The target was integration host factor from Caudoviricetes.

Target sequence: MATINRRDIARKISQDTGFYLQDIEYILEKEEEAIEQFIQDEHEKIKIGKLLQIEVFTRPTKKAWDGIRKEYYELEPRLGIKAKLLKKARNIIEDKNKDT

Starting binder sequence: YTREYPARMFALQINIIFDLAGAADDDDDDKKAKKVKEKILKEGEKALDEAVKKNGGTISHKQAIKIMDKYINKAMKDLKALNQ

Folding the sequences together gives this model.
Amino acid sequence: MATINRRDIARKISQDTGFYLQDIEYILEKEEEAIEQFIQDEHEKIKIGKLLQIEVFTRPTKKAWDGIRKEYYELEPRLGIKAKLLKKARNIIEDKNKDT
Amino acid sequence: YTREYPARMFALQINIIFDLAGAADDDDDDKKAKKVKEKILKEGEKALDEAVKKNGGTISHKQAIKIMDKYINKAMKDLKALNQ
Repeated sequence: MATINRRDIARKISQDTGFYLQDIEYILEKEEEAIEQFIQDEHEKIKIGKLLQIEVFTRPTKKAWDGIRKEYYELEPRLGIKAKLLKKARNIIEDKNKDT
Repeated sequence: YTREYPARMFALQINIIFDLAGAADDDDDDKKAKKVKEKILKEGEKALDEAVKKNGGTISHKQAIKIMDKYINKAMKDLKALNQ
């Protein structure tokens, strides 16, 4: 089974909407660029419709031992990122399993 | 391109960007983002309309993209400011 890529998605949208394929490809490219920028800007939640959400969060800091100074020091906060499937996406598969 | 096509394309693109930021929801936390979206749409559509009129009723694909890129960049900058 082949992977669905950006051009496949753009072709379907173009067919459904009547926009030229080139223009839909441009819009999807700009969407990806926007997501990248929102991640760089540390937006907490980036919503991709009702299907999935990208979350940027700060991991809890920990103290580390400095053996030379004989003291604890605060480690730098580290960013984390994750993707979360939303209810609409999960329900599609759950509904298909009910029909099995 | 006539006036309607670039305006529809621009609106679609700006809607996508603000939906990513959550401004399409009726959540009270998104009211500031909705105002930014409305301003960007209004200004960008006006810029497209002015470009179409200046060029005798049409604009090229490249002209439309250049205007849209300007307002996409403004939208991203404004959304960044709201996040701070």

All structures and outcomes here were predicted by computation, with no affinity measurements behind them.

The first step made the binder mutations Y5H and M76E, and the modelled interface deteriorated relative to the starting design. In binder helix 1, Y5 had rested against target F19, Y20 and D23, hydrogen bonding to D23 and the Y20 backbone. Histidine kept only the bond to D23. In helix 3, M76 had covered target A34, Q37 and F38, whereas glutamate reached only Q37. Both mutations gave up nonpolar contact, so either could have been responsible, and neither was kept.

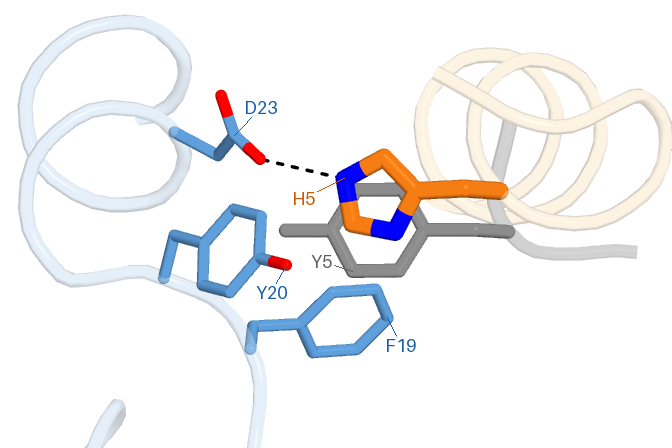
Y5H, with the old side chain in gray, the new one in orange, and target F19, Y20 and D23 in blue. In every panel, a dashed line is a polar contact in that particular model; the text follows the consensus of the predictions, so the two can differ.

With L20K and D69S, the modelled interface deteriorated sharply. Binder L20, in helix 1, had nestled among target I35, F38, I46 and I48, its backbone hydrogen bonded to that of K47. Binder D69, in helix 3, had made a hydrogen bond to target Y26 and a salt bridge to K30. The mutant could not be placed reliably, so its contacts were unknown. Putting a charge into a hydrophobic patch was a plausible cause, and the pair was dropped.

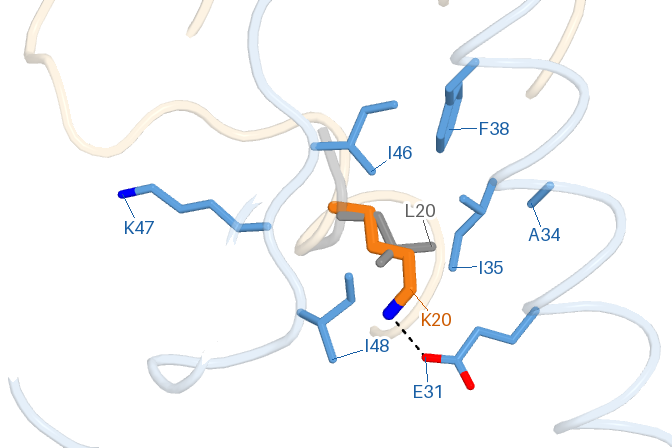
L20K, shown with target I35, F38, I46, K47 and I48.

D19N and I65V left the modelled interface essentially unchanged. Binder position 19, in helix 1, only grazed target K47 as either aspartate or asparagine, so its charge probably mattered little. In helix 3, valine lay against target Y26 as isoleucine had, despite being a carbon smaller. Binder Y1 gained some packing on target D23, but the starting design remained the best so far.

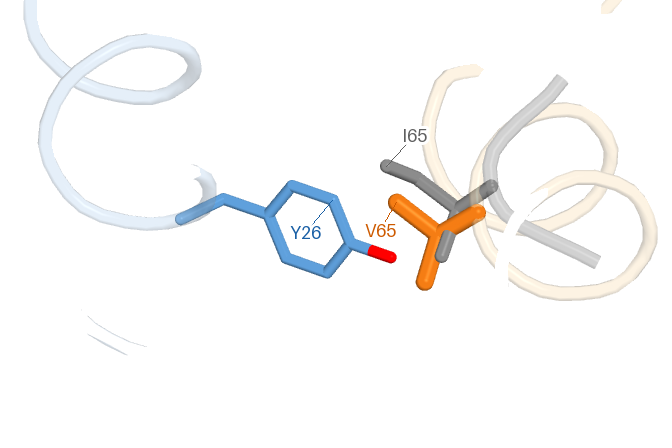
I65V beside target Y26.

The next step combined Y5Q with M76V, and the modelled interface deteriorated. Glutamine hardly reached target F19, Y20 and D23, losing the tyrosine's packing and hydrogen bonds. Valine still met target Q37 and F38 but fell short of A34. A new hydrogen bond from binder H61 to target Q22 did not compensate, and both mutations were discarded. Because positions 5 and 76 had again changed together, their separate contributions stayed unresolved.

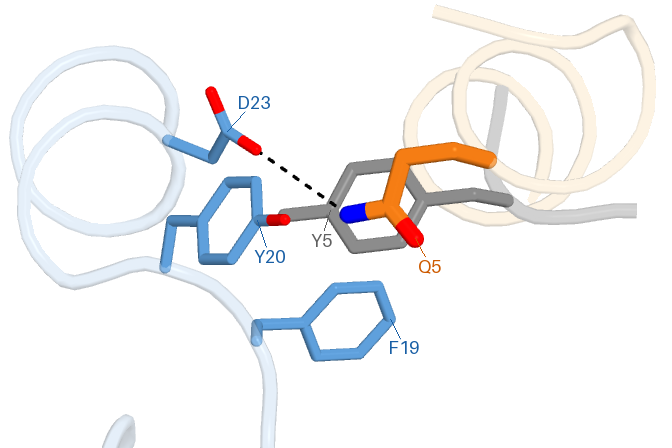
Y5Q, shown with target F19, Y20 and D23.

L20I and K80E brought a large deterioration in the modelled interface. Isoleucine preserved the backbone bond to target K47 and touched E31, I35 and F38, but lost the strand residues I46 and I48. It branches closer to the backbone than leucine, which may have limited its reach. In helix 3, binder K80 had lain against target D41, and glutamate put a second negative charge there. Poorer fit and repulsion could both have contributed, and the starting design stood.

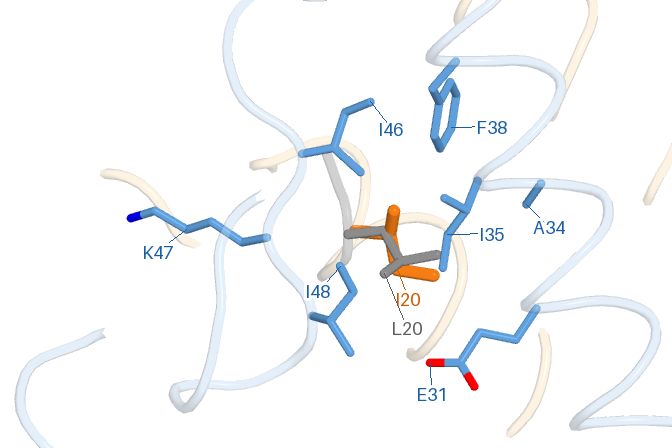
L20I amid target E31, I35, F38, I46, K47 and I48.

When I65H and I72Y were introduced into helix 3, the modelled interface improved. Binder I65 had simply leaned on target Y26. H65 kept that contact and added hydrogen bonds to target D23 and, through its own backbone, to Y26. Binder I72 had touched only target K30, while the larger tyrosine spread over K30 and A34 and hydrogen bonded to their backbone. Binder M68 and D69 also settled against target Y26, although M9 and Q13 in helix 1 lost some packing. This step alone could not divide the credit, and both mutations entered the best design so far.

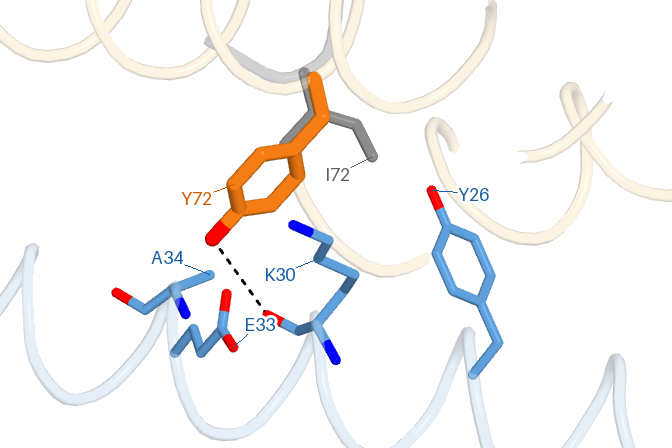
I72Y, shown with target Y26, K30, E33 and A34.

On this new background, Y5F and L20I made the modelled interface deteriorate. Phenylalanine still lay against target F19 and Y20 but, lacking the hydroxyl, lost the hydrogen bonds to D23 and the Y20 backbone. Isoleucine again exchanged target I46 and I48 for E31. That repeated loss suggested that reaching the target's strand mattered, although the missing hydroxyl was also a possible cause. Neither mutation was retained.

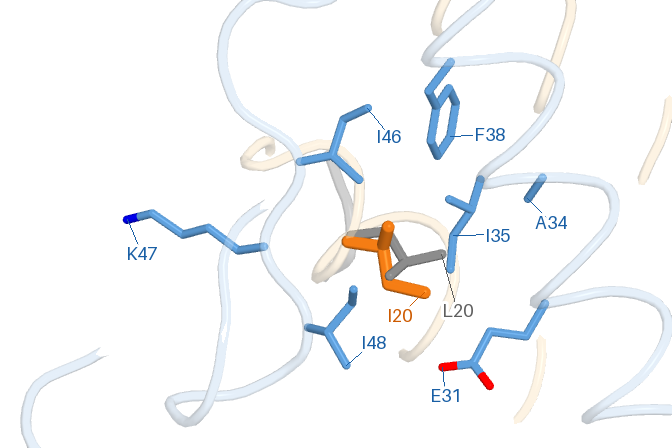
L20I with target E31, I35, F38, I46 and I48 around it.

The modelled interface was next examined with H65E and K80G, and it deteriorated. Binder E65 held on to target Y26, but replaced the hydrogen bond to D23 with a close approach of like charges. Glycine, having no side chain, all but abandoned the contact between binder position 80 and target D41, and it also tends to destabilize helices. Either effect could have explained the result, and the pair was set aside.

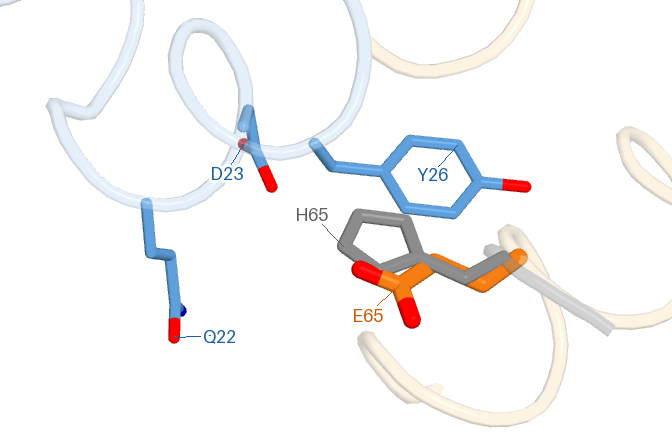
H65E near target Q22, D23 and Y26.

R8K and H65I made no appreciable difference to the modelled interface. In helix 1, lysine rested on target F19 as arginine had. Restoring isoleucine at binder position 65 removed the hydrogen bonds to target D23 and Y26 but preserved packing on Y26. Those bonds therefore seemed dispensable, pointing to I72Y as the likelier source of the earlier gain, unless R8K had masked a loss. The best design so far kept R8 and H65.

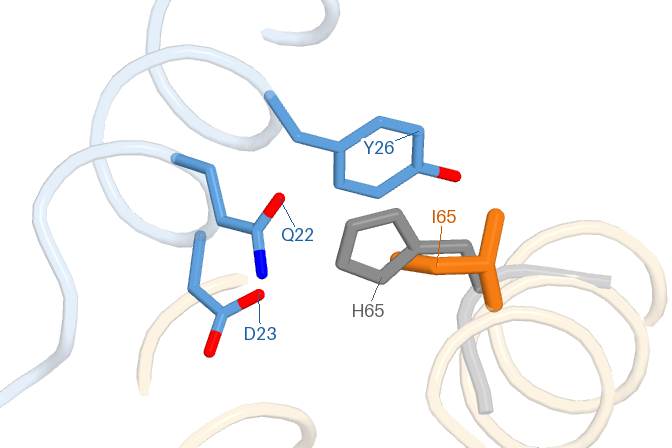
H65I, shown with target Q22, D23 and Y26.

After Y1R and M9Y, the modelled interface deteriorated. Binder Y1, in the N-terminal loop, had contacted target Y20 and hydrogen bonded to D23, whereas arginine retained only Y20. In helix 1, Y9 kept methionine's contact with target D23, added a hydrogen bond to it and reached I27. However, binder Y5 lost its packing on target D23, and binder L12 lost target F19. The bulky new ring may have disturbed its neighbours, and both mutations were dropped.

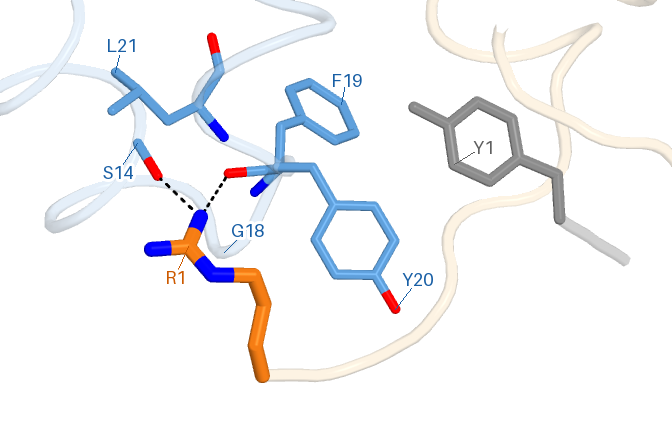
Y1R near target G18, F19, Y20 and L21, with the old binder overlaid on the new pose.

A step pairing L12D with L79S made the modelled interface deteriorate severely. Binder L12, in helix 1, had sat against target F19 and I27, and L79, in helix 3, against target F38. Their small polar replacements merely brushed F19 and F38, respectively. Binder L20 also lost target I46 and its backbone bond to K47. New hydrogen bonds elsewhere did not rescue the pair, suggesting that hydrophobic packing at one or both sites was hard to replace.

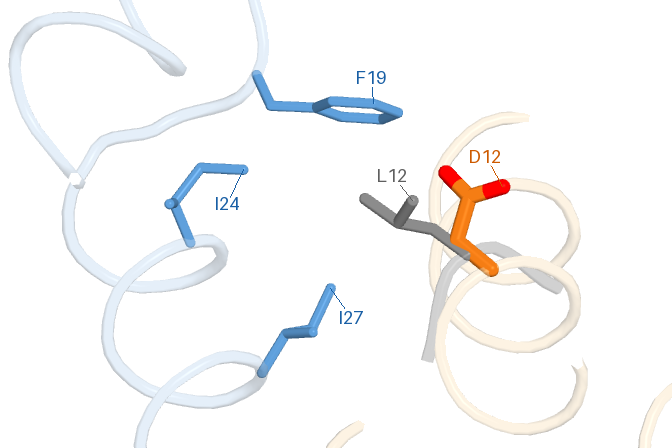
L12D beside target F19, I24 and I27.

With Y1Q and L20M, the modelled interface improved. Glutamine gave up binder Y1's packing and hydrogen bond and scarcely reached target D23. Methionine kept target I35, F38, I46 and the backbone bond to K47, lost I48, and added packing on E31 and K47. Binder H61 also gained packing on target D23. A flexible, unbranched side chain plausibly fitted well between the target's helix and strand, making L20M the likelier contributor, though it was never tested alone. Both mutations joined H65 and Y72 in the best design so far.

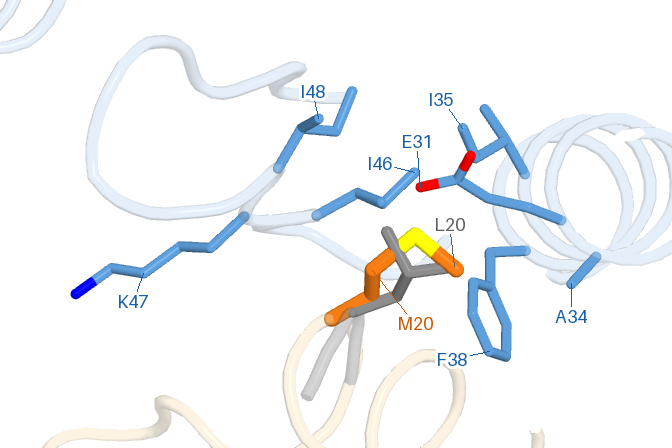
L20M amid target E31, I35, F38, I46, K47 and I48.

H65N and Y72I followed, and the modelled interface deteriorated. Asparagine still touched target Y26 but made none of histidine's hydrogen bonds. Isoleucine only skimmed target K30, losing tyrosine's packing and hydrogen bonds at K30 and A34. Several binder contacts with target F19 and Y20 disappeared too. Since losing the bonds at position 65 had been tolerated before, removing the ring at 72 was the more probable cause. The pair was not kept.

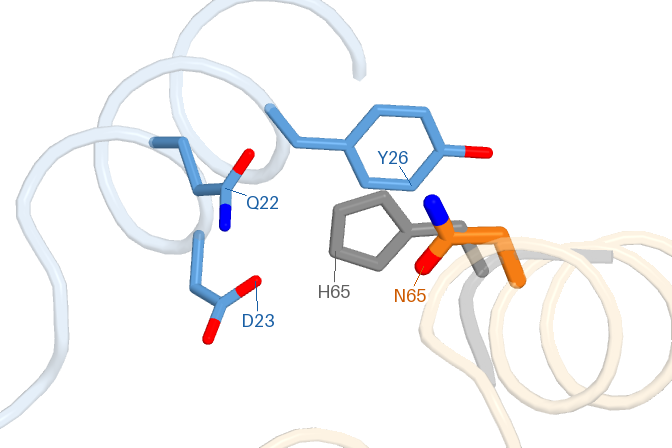
H65N near target Q22, D23 and Y26.

Under D69L and Y72F, the modelled interface held roughly steady. Leucine lost binder D69's hydrogen bond to target Y26 and salt bridge to K30, and hardly contacted either. Phenylalanine could not bond to the target backbone, but covered K30, E33 and A34. The ring at binder position 72 thus appeared more important than its hydroxyl, and the salt bridge seemed expendable. With no clear gain, D69 and Y72 stayed.

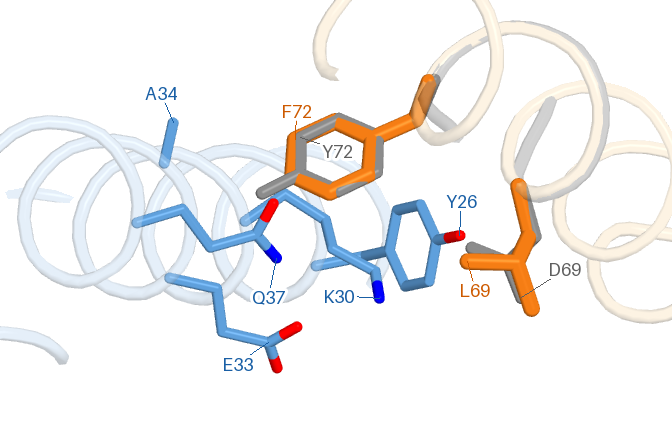
Y72F and D69L, shown with target Y26, K30, E33, A34 and Q37.

M20K together with H61R led the modelled interface to deteriorate. Binder K20 kept the backbone bond to target K47 and formed a salt bridge with E31, but lost F38 and I46. In helix 3, R61 made a salt bridge with target D23 and still bonded to Q22, but lost histidine's contact with Y20. The new charge pairs apparently did not repay the lost packing, perhaps because charged groups must shed water to meet. Both mutations were discarded.

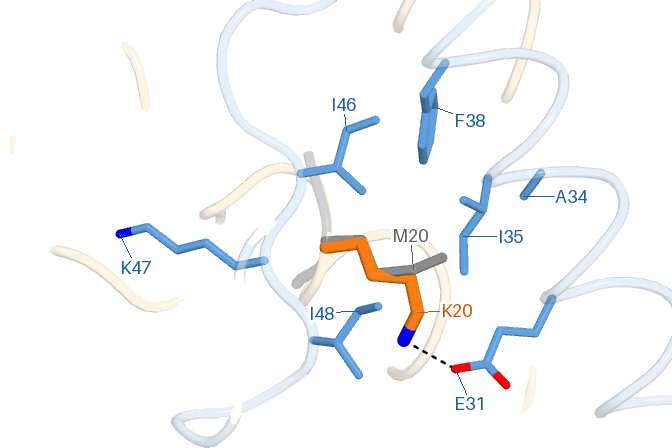
M20K with target E31, I35, F38, I46 and K47 around it.

I16L and A21I, both in helix 1, left the modelled interface about where it had been. Leucine met target E31 just as isoleucine had. Binder I21 kept alanine's contact with target F38 and extended to H43, while binder I17 picked up target A34 and F38. The contacts did not explain why this extra packing brought no benefit, and the best design so far was unchanged.

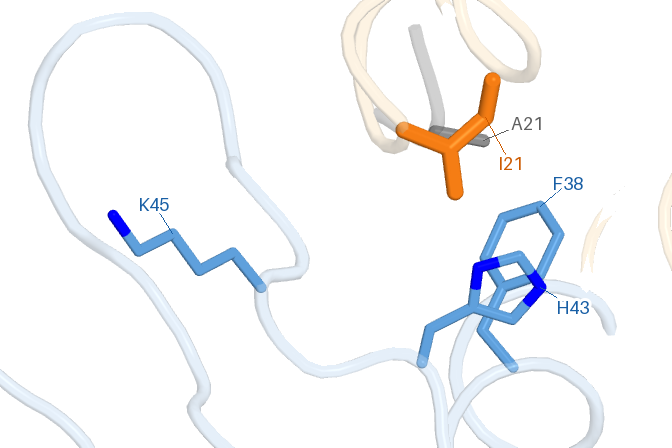
A21I beside target F38, H43 and K45.

When H65F and D69F were tried, the modelled interface deteriorated. Binder F65 lay against target D23 and Y26, and F69 against target K30, but the hydrogen bonds and salt bridge at these positions were gone. Similar losses had been tolerated separately, so their combination, or the bulk of two rings, may have mattered. Binder L12, Q13 and H61 also lost target F19, I27 and Y20, respectively, consistent with a shift of the helices. Neither mutation was adopted.

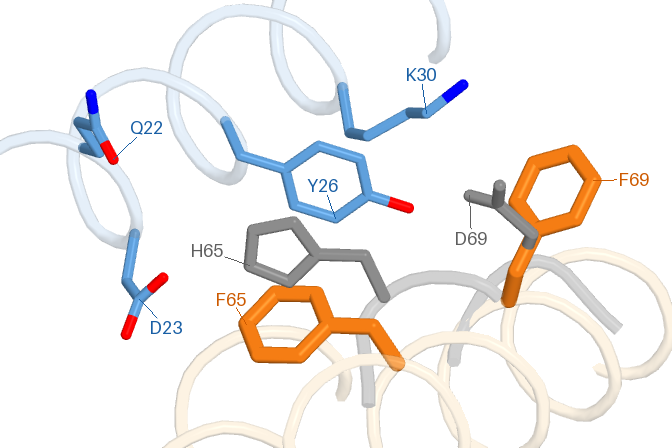
H65F and D69F, shown with target Q22, D23, Y26 and K30.

D25W and M68F produced a deterioration in the modelled interface. Binder D25, in a loop, had only grazed target K45, and tryptophan lay against H43 instead. In helix 3, F68 contacted target Y26 as methionine had. Some contacts appeared elsewhere, but binder L12, Q13 and M20 lost packing on target F19, I27 and K47, respectively. The local contacts offered no clear explanation, although the larger side chains may have displaced helix 1. This pair was dropped.

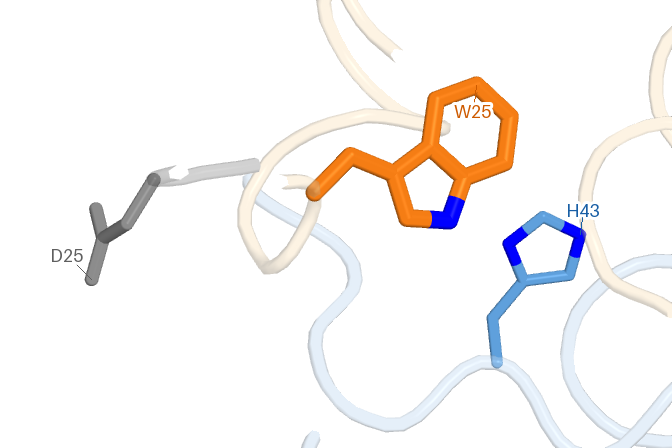
D25W near target H43, with the old binder overlaid on the new pose.

The best design overall carried Y1Q, L20M, I65H and I72Y. Its modelled interface was greatly improved over the start and was predicted with confidence.

Final binder sequence: QTREYPARMFALQINIIFDMAGAADDDDDDKKAKKVKEKILKEGEKALDEAVKKNGGTISHKQAHKIMDKYYNKAMKDLKALNQ

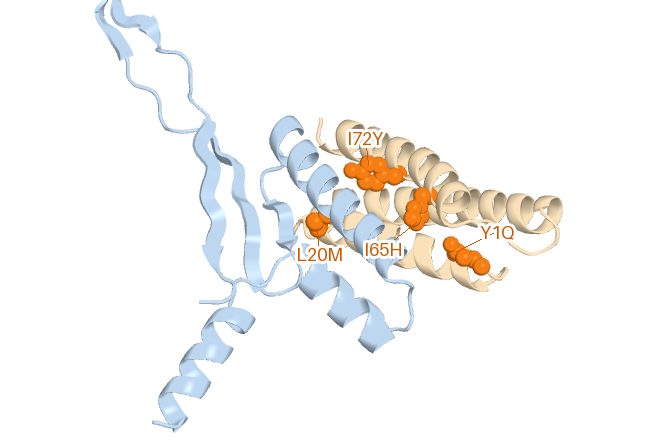
The final complex, with the target in pale blue, the binder in pale orange, and side chains that differ from the start as orange spheres.

Taken together, the predictions favored a binder whose helices 1 and 3 covered the target's nonpolar surface from F19 to F38 and reached the strand around I46. Because mutations came in pairs, the preferences at single positions were inferences. Binder position 20 did best with a long, uncharged side chain, methionine or else leucine, that contacted target I35, F38 and I46 while its backbone bonded to K47. Position 72 called for an aromatic ring, tyrosine or phenylalanine, over target K30 and A34. The predictions also favored keeping binder Y5 against target F19, Y20 and D23, H61 beside target Y20, Q22 and D23, and the hydrophobic binder residues L12, M76 and L79. There was more freedom at binder position 65, where histidine, isoleucine or valine could rest on target Y26, and at 69, which tolerated leucine.

The predictions argued against lysine or isoleucine at binder position 20, small or polar replacements for the hydrophobic anchors, and acidic residues at 65 or 80, which faced target D23 and D41. Designs with added aromatic bulk at binder positions 9, 25, 65, 68 or 69 also fared worse. Extra hydrogen bonds and salt bridges were not favored when they came at the expense of established nonpolar packing.